Client: The target is ribosome maturation factor RimP, from Bacteroidota.

Target sequence: MITKERILELAQEHLKDSPRFLVELRVTSDNQIELFIDGDENVSIDECVDLSRHIEFSLDRETEDFALSVSSAGLDLPLKFIRQYPKYIGENFLLKLKSGEQLLVRLEKVSEQEITVVPLGLNPNAKKGTQKKYIQGTPLNLTLDLIEESKIEITF

Starting minibinder: RKRALRGRPLTPEEIEAHGGRNVLEFTFEEPGEVSLVIYIYGIPNKLFEELLPKFLEIASEELSDEERERRFREILEEANLDRSVSYTVRTRR

In silico complex, binder last:
């Protein structure tokens, strides 16, 4: 029988002691299996394939039908765990705090359950609509439990 | 191995759902085996037309999964996209 707990065990067996970790697992009653992984560095296609094959080979399609998808965490997946943050030091985030406040920030530092961010305000002297410059505010220390949603905002 | 290649423009709904970025789909099928479908999300529309031919060239070659991944990552790194794209690997019968 395919259960969320069984898939979790298989995933953790593969990911144990590696620079990769599970950030979301979805298993439906009709055996749609979706895993989302992140890593201490960017996750490669091969890492997604390797986990996919580990789970595929541990299940028996002769006895159960299923659909399996393994994804790296993308920009549209809000960050959930402190372990996801260090690789994004220096990047901008759109934060929604549990207070209801929304902030655009730059990530400066990550500790065990706390981030240090610099709030960014739009510079009124960034003229002509083609360039954006930010005025930096006073650094803030935020524990993760104060954050409702955290989405990375990378510009090219 | 038999390979099927697809690249397509996103609909406006898909672009919005993926943060204003394109999606690029590659399908690698083998006769009588479980096929892999690989999606690369997050390529900016501005760069899509420039990068698509490079991805198509790699997808048309007989490469191991490891070599194909290496070549894709090189293209993304040269374009400074390696930190912003995501991958989805689906298995199909």
């Amino acid at each position: 029988m395919i259960t969320k707990e069984r898939i979790l065990e298989l995933a953790q067996e593969h990911l144990k002691d590696s620079p990769r970790f599970l950030v979301e697992l979805r298993v439906t009653s009709d055996n749609q299996i979706e895993l989302f992984i992140d890593g201490d560095e960017n996750v490669s296609i091969d890492e997604c394939v390797d986990l996919s094959r580990h789970i595929e080979f541990s299940l028996d399609r002769e006895t159960e039908d299923f659909a399996l998808s393994v994804s790296s965490a993308g920009l549209d997946l809000p960050l959930k765990f402190i372990r996801q943050y260090p690789k994004y030091i220096g990047e901008n985030f759109l934060l929604k705090l549990k207070s209801g406040e929304q902030l655009l920030v730059r990530l400066e530092k990550v500790s065990e359950q706390e981030i240090t961010v610099v709030p960014l305000g739009l510079n009124p002297n960034a003229k002509k609509g083609t360039q954006k410059k930010y005025i930096q505010g006073t650094p803030l220390n935020l524990t993760l439990d104060l954050i409702e949603e955290s989405k990375i905002e990378i510009t090219f | 191995r038999k390979r099927a290649l697809r690249g397509r423009p996103l609909t406006p709904e898909e672009i919005e759902a993926h943060g204003g970025r394109n999606v690029l789909e590659f399908t690698f099928e083998e006769p009588g085996e479980v096929s892999l479908v690989i999606y690369i999300y997050g390529i900016p529309n501005k760069l899509f037309e420039e990068l698509l031919p490079k991805f198509l060239e790699i997808a048309s070659e007989e490469l191991s999964d490891e070599e194909r991944e290496r070549r894709f990552r090189e293209i993304l790194e040269e374009a400074n996209l390696d930190r912003s794209v995501s991958y989805t690997v689906r298995t199909r019968r």

Consultant: Every structure and every effect on binding discussed here is a computed prediction, not a measurement.

Client: What does R21I, in a binder loop, do?

Consultant: It is predicted to leave binding essentially unchanged. The arginine only grazes the target, while isoleucine rests against target L75 and D76. That added contact brings no evident benefit, so the starting design remains the reference, our best so far.

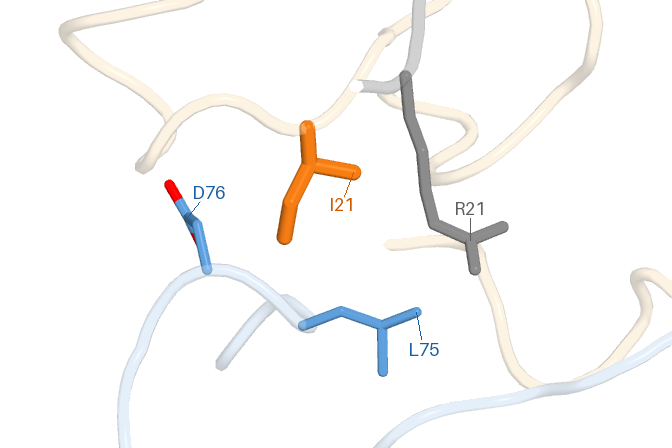
R21I near target L75 and D76, with the old side chain gray, the new one orange and target residues blue. Each close-up shows one of several predicted models, with close polar atoms joined by dashes; some don't hold up in repeat predictions, and the text doesn't count them.

Client: And T91I, in the binder's fourth strand?

Consultant: This candidate underperforms badly in silico. Threonine hydrogen-bonds to target E56 while its backbone pairs with target L68. With isoleucine, the complex cannot be modelled reliably. Both residues are branched, so the missing hydroxyl or extra bulk may be responsible.

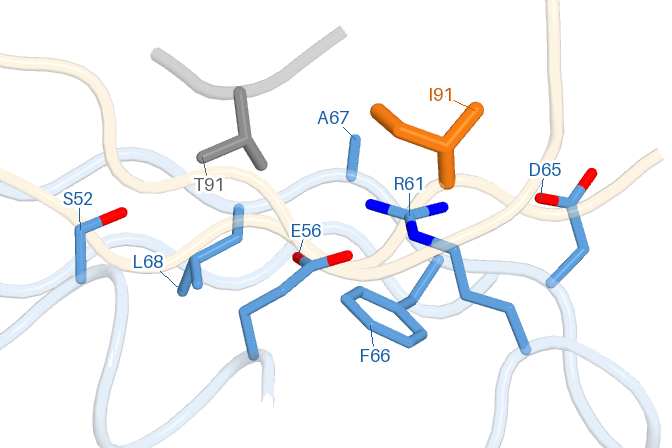
T91I with target residues including E56, R61 and L68.

Client: What about R93A, at the binder's C-terminus?

Consultant: Predicted binding holds level. The arginine lies against target R61, another positive charge, and alanine makes no lasting contact. Relief from repulsion may offset the lost packing. The reference stays.

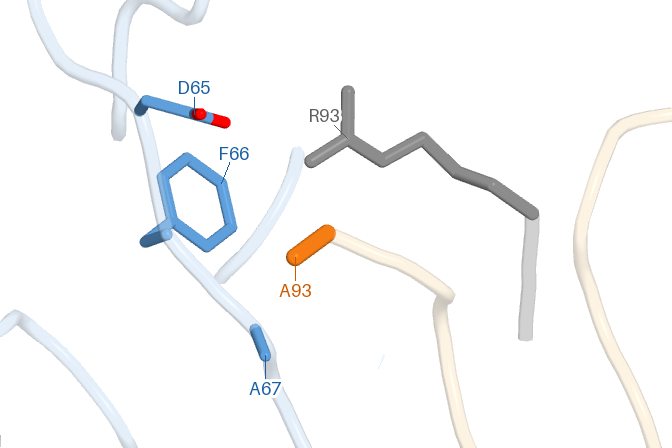
R93A beside target D65, F66 and A67.

Client: How does F72S, in the binder's third helix, fare?

Consultant: It is predicted to diminish binding. Phenylalanine covers target I45, and the serine candidate has no dependable placement on the target. A small polar residue probably leaves that hydrophobic spot exposed, and may weaken the binder's core too.

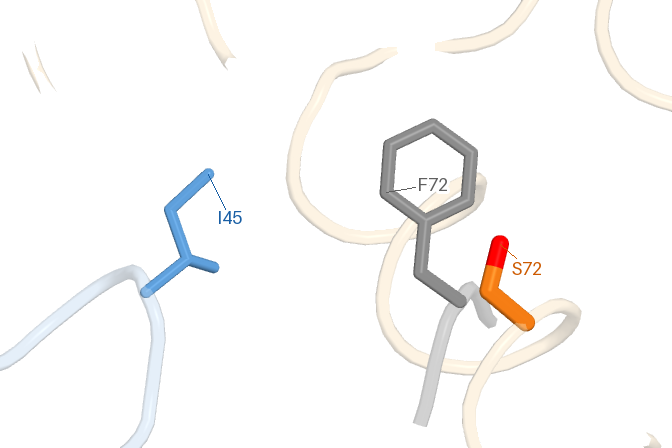
F72S and target I45.

Client: And A17E, in the binder's first helix?

Consultant: It ties with the reference in silico and is not kept. Neither residue keeps in contact with the target, which likely explains why the new charge matters little.

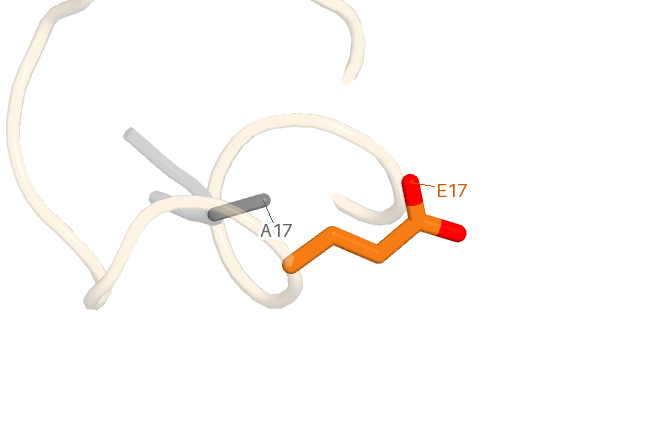
A17E, with no target residue near enough to show.

Client: What happens with N80L, in the binder's third helix?

Consultant: This replacement is predicted to boost binding, and the candidate becomes the reference. Asparagine only brushes target F156, whereas leucine sits against target I45, a natural hydrophobic partner. The binder also repositions: it gives up packing against F156, while its E30, V34 and L36 engage target R53. The gain may reflect that whole rearrangement.

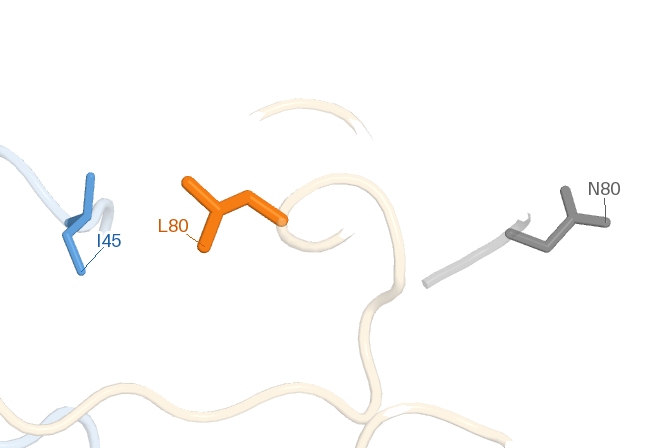
N80L and target I45.

Client: How about R93Y, at the binder's terminus?

Consultant: It underperforms in silico. In this reference the arginine has no persistent partner. Tyrosine lies across target S52, R53, E56 and L68, but the binder moves, losing the V34 and L36 contacts with target R53 and the salt bridge from its R83 to target E91. Since alanine was tolerated earlier, the trouble seems to be what the ring displaces.

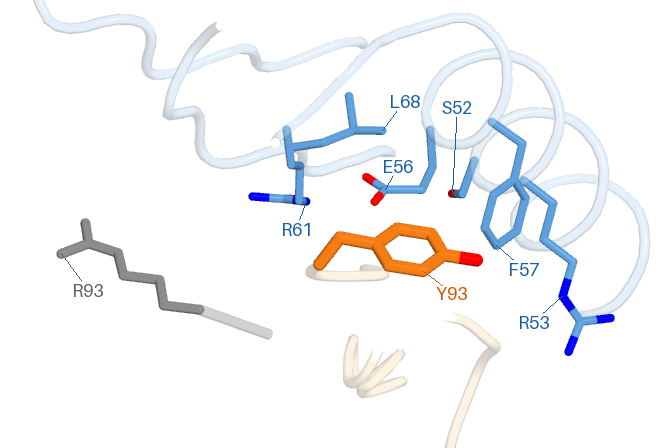
R93Y among target S52, R53, E56 and L68.

Client: What does V34P do in its binder loop?

Consultant: No real change in binding is predicted, so the reference stands. Valine hydrogen-bonds to target R53 through its backbone, and proline preserves that bond, which needs no particular side chain.

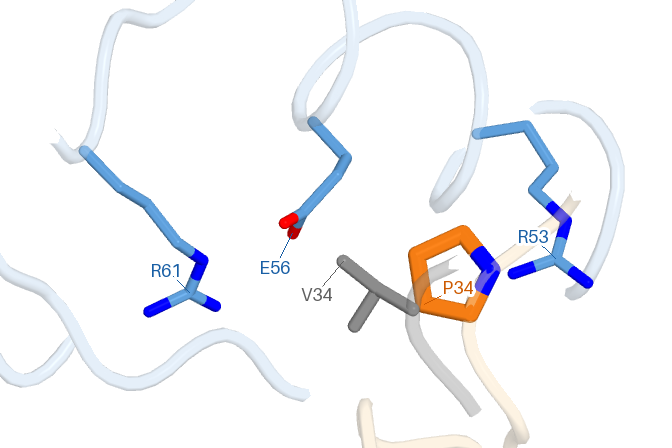
V34P near target R53, E56 and R61.

Client: Suppose the binder takes I38L in its third strand, R83Y in a loop and T91Y together?

Consultant: The combination is predicted to diminish binding sharply. In the reference, I38 touches target I45, R83 forms a salt bridge with target E91, and T91 hydrogen-bonds to target R61 and L68. The candidate yields no trustworthy arrangement, and no single replacement can be blamed, though enlarging T91 echoes T91I.

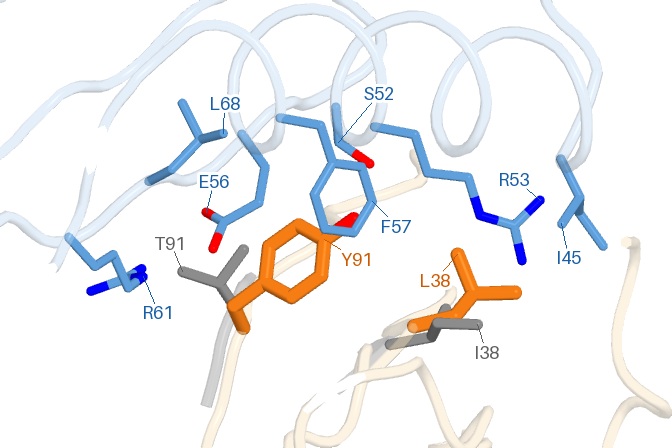
T91Y and I38L with target residues including I45, E56, R61 and L68.

Client: And R83N alone, in that binder loop?

Consultant: In silico, it underperforms by a wide margin. The salt bridge to target E91 becomes a neutral hydrogen bond, and the binder settles differently, losing contacts with target R53 and V49. Arginine's charge and reach appear to anchor this end of the interface.

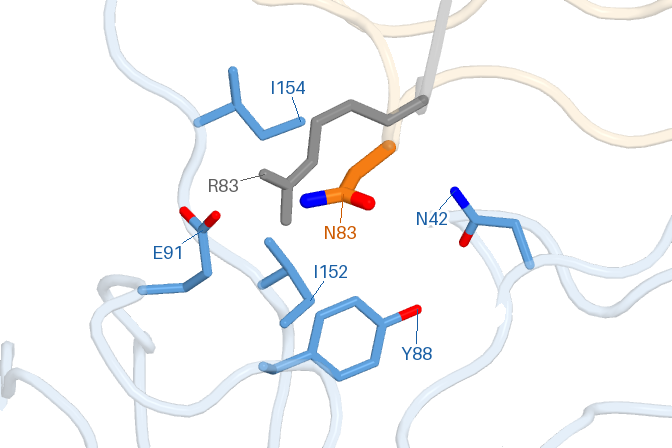
R83N near target N42, Y88 and E91.

Client: What about V34I in the binder?

Consultant: It performs on a par with the reference in silico and is left behind. The backbone bond to target R53 gives way to packing against target E56 and F57, apparently an even trade.

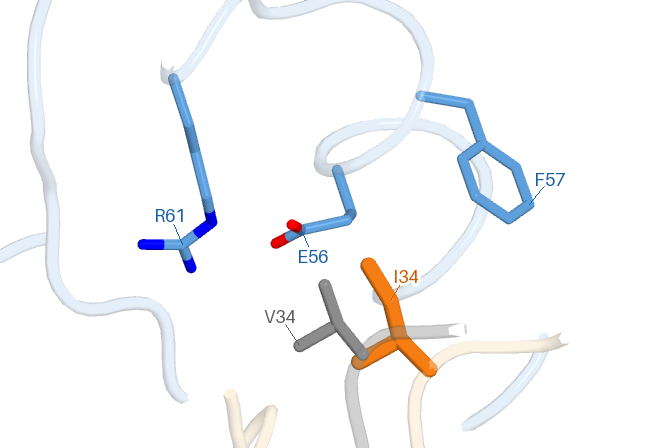
V34I beside target E56, F57 and R61.

Client: And its loop neighbor, with E33L?

Consultant: This candidate outperforms the reference in silico and takes its place. Glutamate forms a salt bridge with target R53; leucine instead nestles against R53 and F57. Covering the aromatic ring and arginine's hydrocarbon stem may be worth more than an exposed ion pair, especially as binder E30 already offers R53 a negative charge.

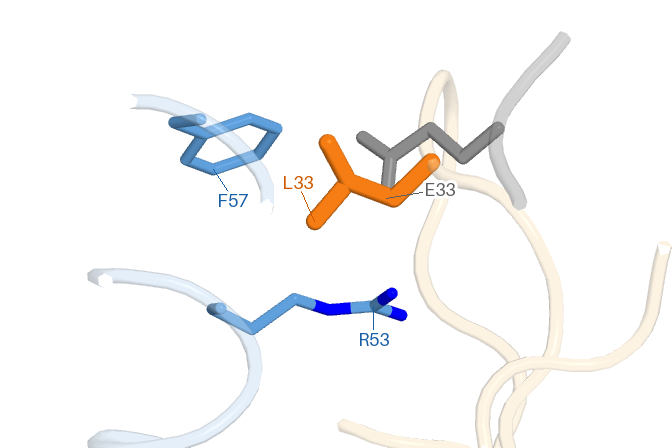
E33L with target R53 and F57.

Client: What comes of F28Y, in the binder's second strand?

Consultant: A large drop in binding is predicted. Phenylalanine presses against target V49, but tyrosine loses that contact, and binder I38, L76 and L80 all come away from target I45. The added hydroxyl probably fits poorly in this nonpolar cluster.

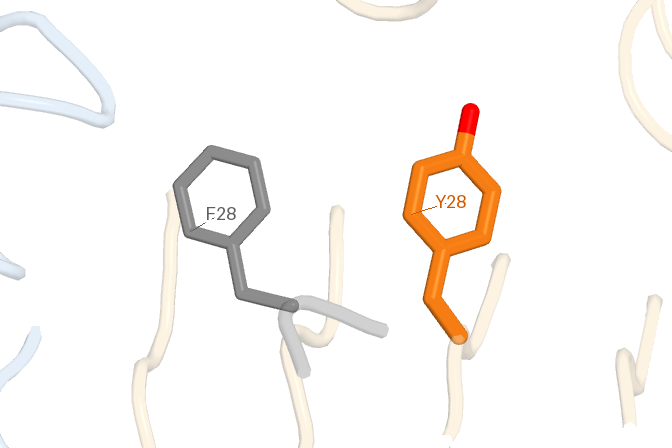
F28Y, with no target residue close enough to draw.

Client: And T91R, in the binder's fourth strand?

Consultant: It underperforms in silico. Threonine touches target E56 and pairs with the backbone of target L68. Arginine keeps the pairing and adds contacts, including a hydrogen bond to target S52, but brings its charge near target R53, and binder L33 loses hold of R53 and F57. Together with the other replacements here, this suggests the site suits a small polar residue.

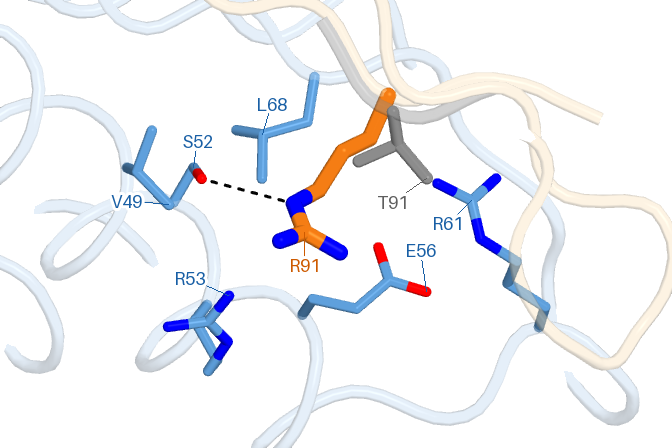
T91R among target S52, R53, E56 and L68.

Client: What if the binder combines E77D in its third helix, D82N in a loop and S86Y in its fourth strand?

Consultant: Together they are predicted to boost binding, and all are carried into the new reference. Position 77 stays off the target, and N82 just skims target N42, where aspartate had no regular partner. Serine hardly reaches target S72 and G74, while tyrosine lies against G74, whose lack of a side chain leaves room for a ring. Elsewhere, binder R73 replaces R3 as the salt-bridge partner of target D46, and binder L80 leaves target I45. The tyrosine is a plausible contributor, but its effect is not isolated.

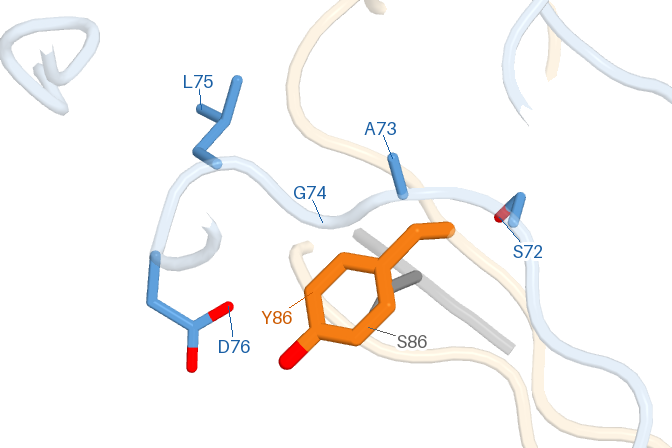
S86Y beside target S72, A73, G74 and L75.

Client: How about the binder loop replacements E30G and R83E, with Y87F in the fourth strand?

Consultant: That candidate underperforms in silico and is set aside. Phenylalanine retains tyrosine's contacts with target S44, I45 and S72. However, the salt bridges from binder E30 to target R53 and binder R83 to target E91 vanish, as does packing by binder F28 and L33. The charge changes are the likelier cause, given R83N, but their shares cannot be separated.

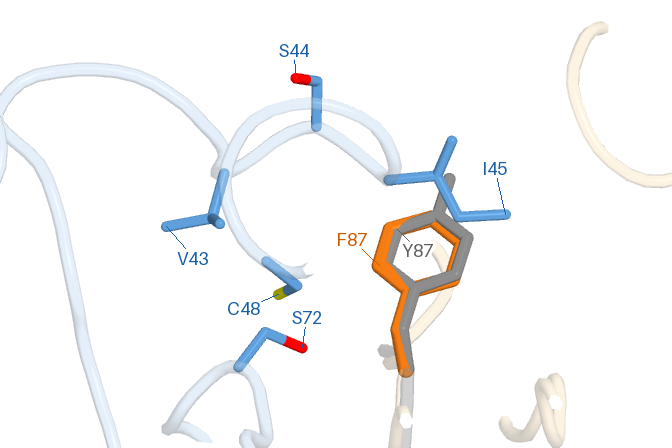
Y87F near target S44, I45 and S72.

Client: Which design is best overall?

Consultant: The one carrying E33L, E77D, N80L, D82N and S86Y. It far outperforms the starting design in silico, with a confidently modelled interface.

Final sequence: RKRALRGRPLTPEEIEAHGGRNVLEFTFEEPGLVSLVIYIYGIPNKLFEELLPKFLEIASEELSDEERERRFREILDEALLNRSVYYTVRTRR

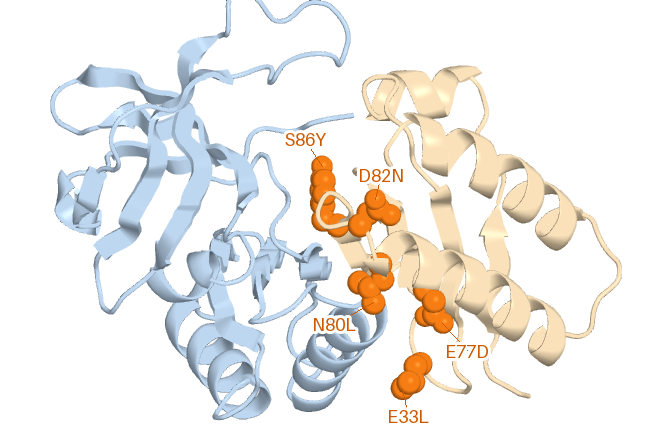
The final complex, with the target pale blue, the binder pale orange and side chains that differ from the start as orange spheres.

Client: So what does this target want from a binder?

Consultant: The predictions favor a strand whose backbone pairs with target L68, V70 and S72, through binder T91, V89 and Y87, with small, polar threonine at 91. Beside it, they favor hydrophobic cover for target I45 and V49, supplied by binder F28, L36, I38, L76, Y87 and V89, plus leucine at 33 against target R53 and F57. Leucine is also preferred to asparagine at binder position 80, and tyrosine at 86 may help over target G74.

Around this core, the modelled interface pairs opposite charges: binder R83 with target E91, where the evidence is clearest, binder E30 with target R53, and binder R73 with target D46. Binder positions 17, 21 and 34 tolerate the replacements tried.

The predictions argue against polar groups replacing binder F28 or F72, larger residues at 91, a bulky ring at 93 and losing the positive charge at 83. Extra contacts seem to help little when they dislodge the ones that anchor the binder.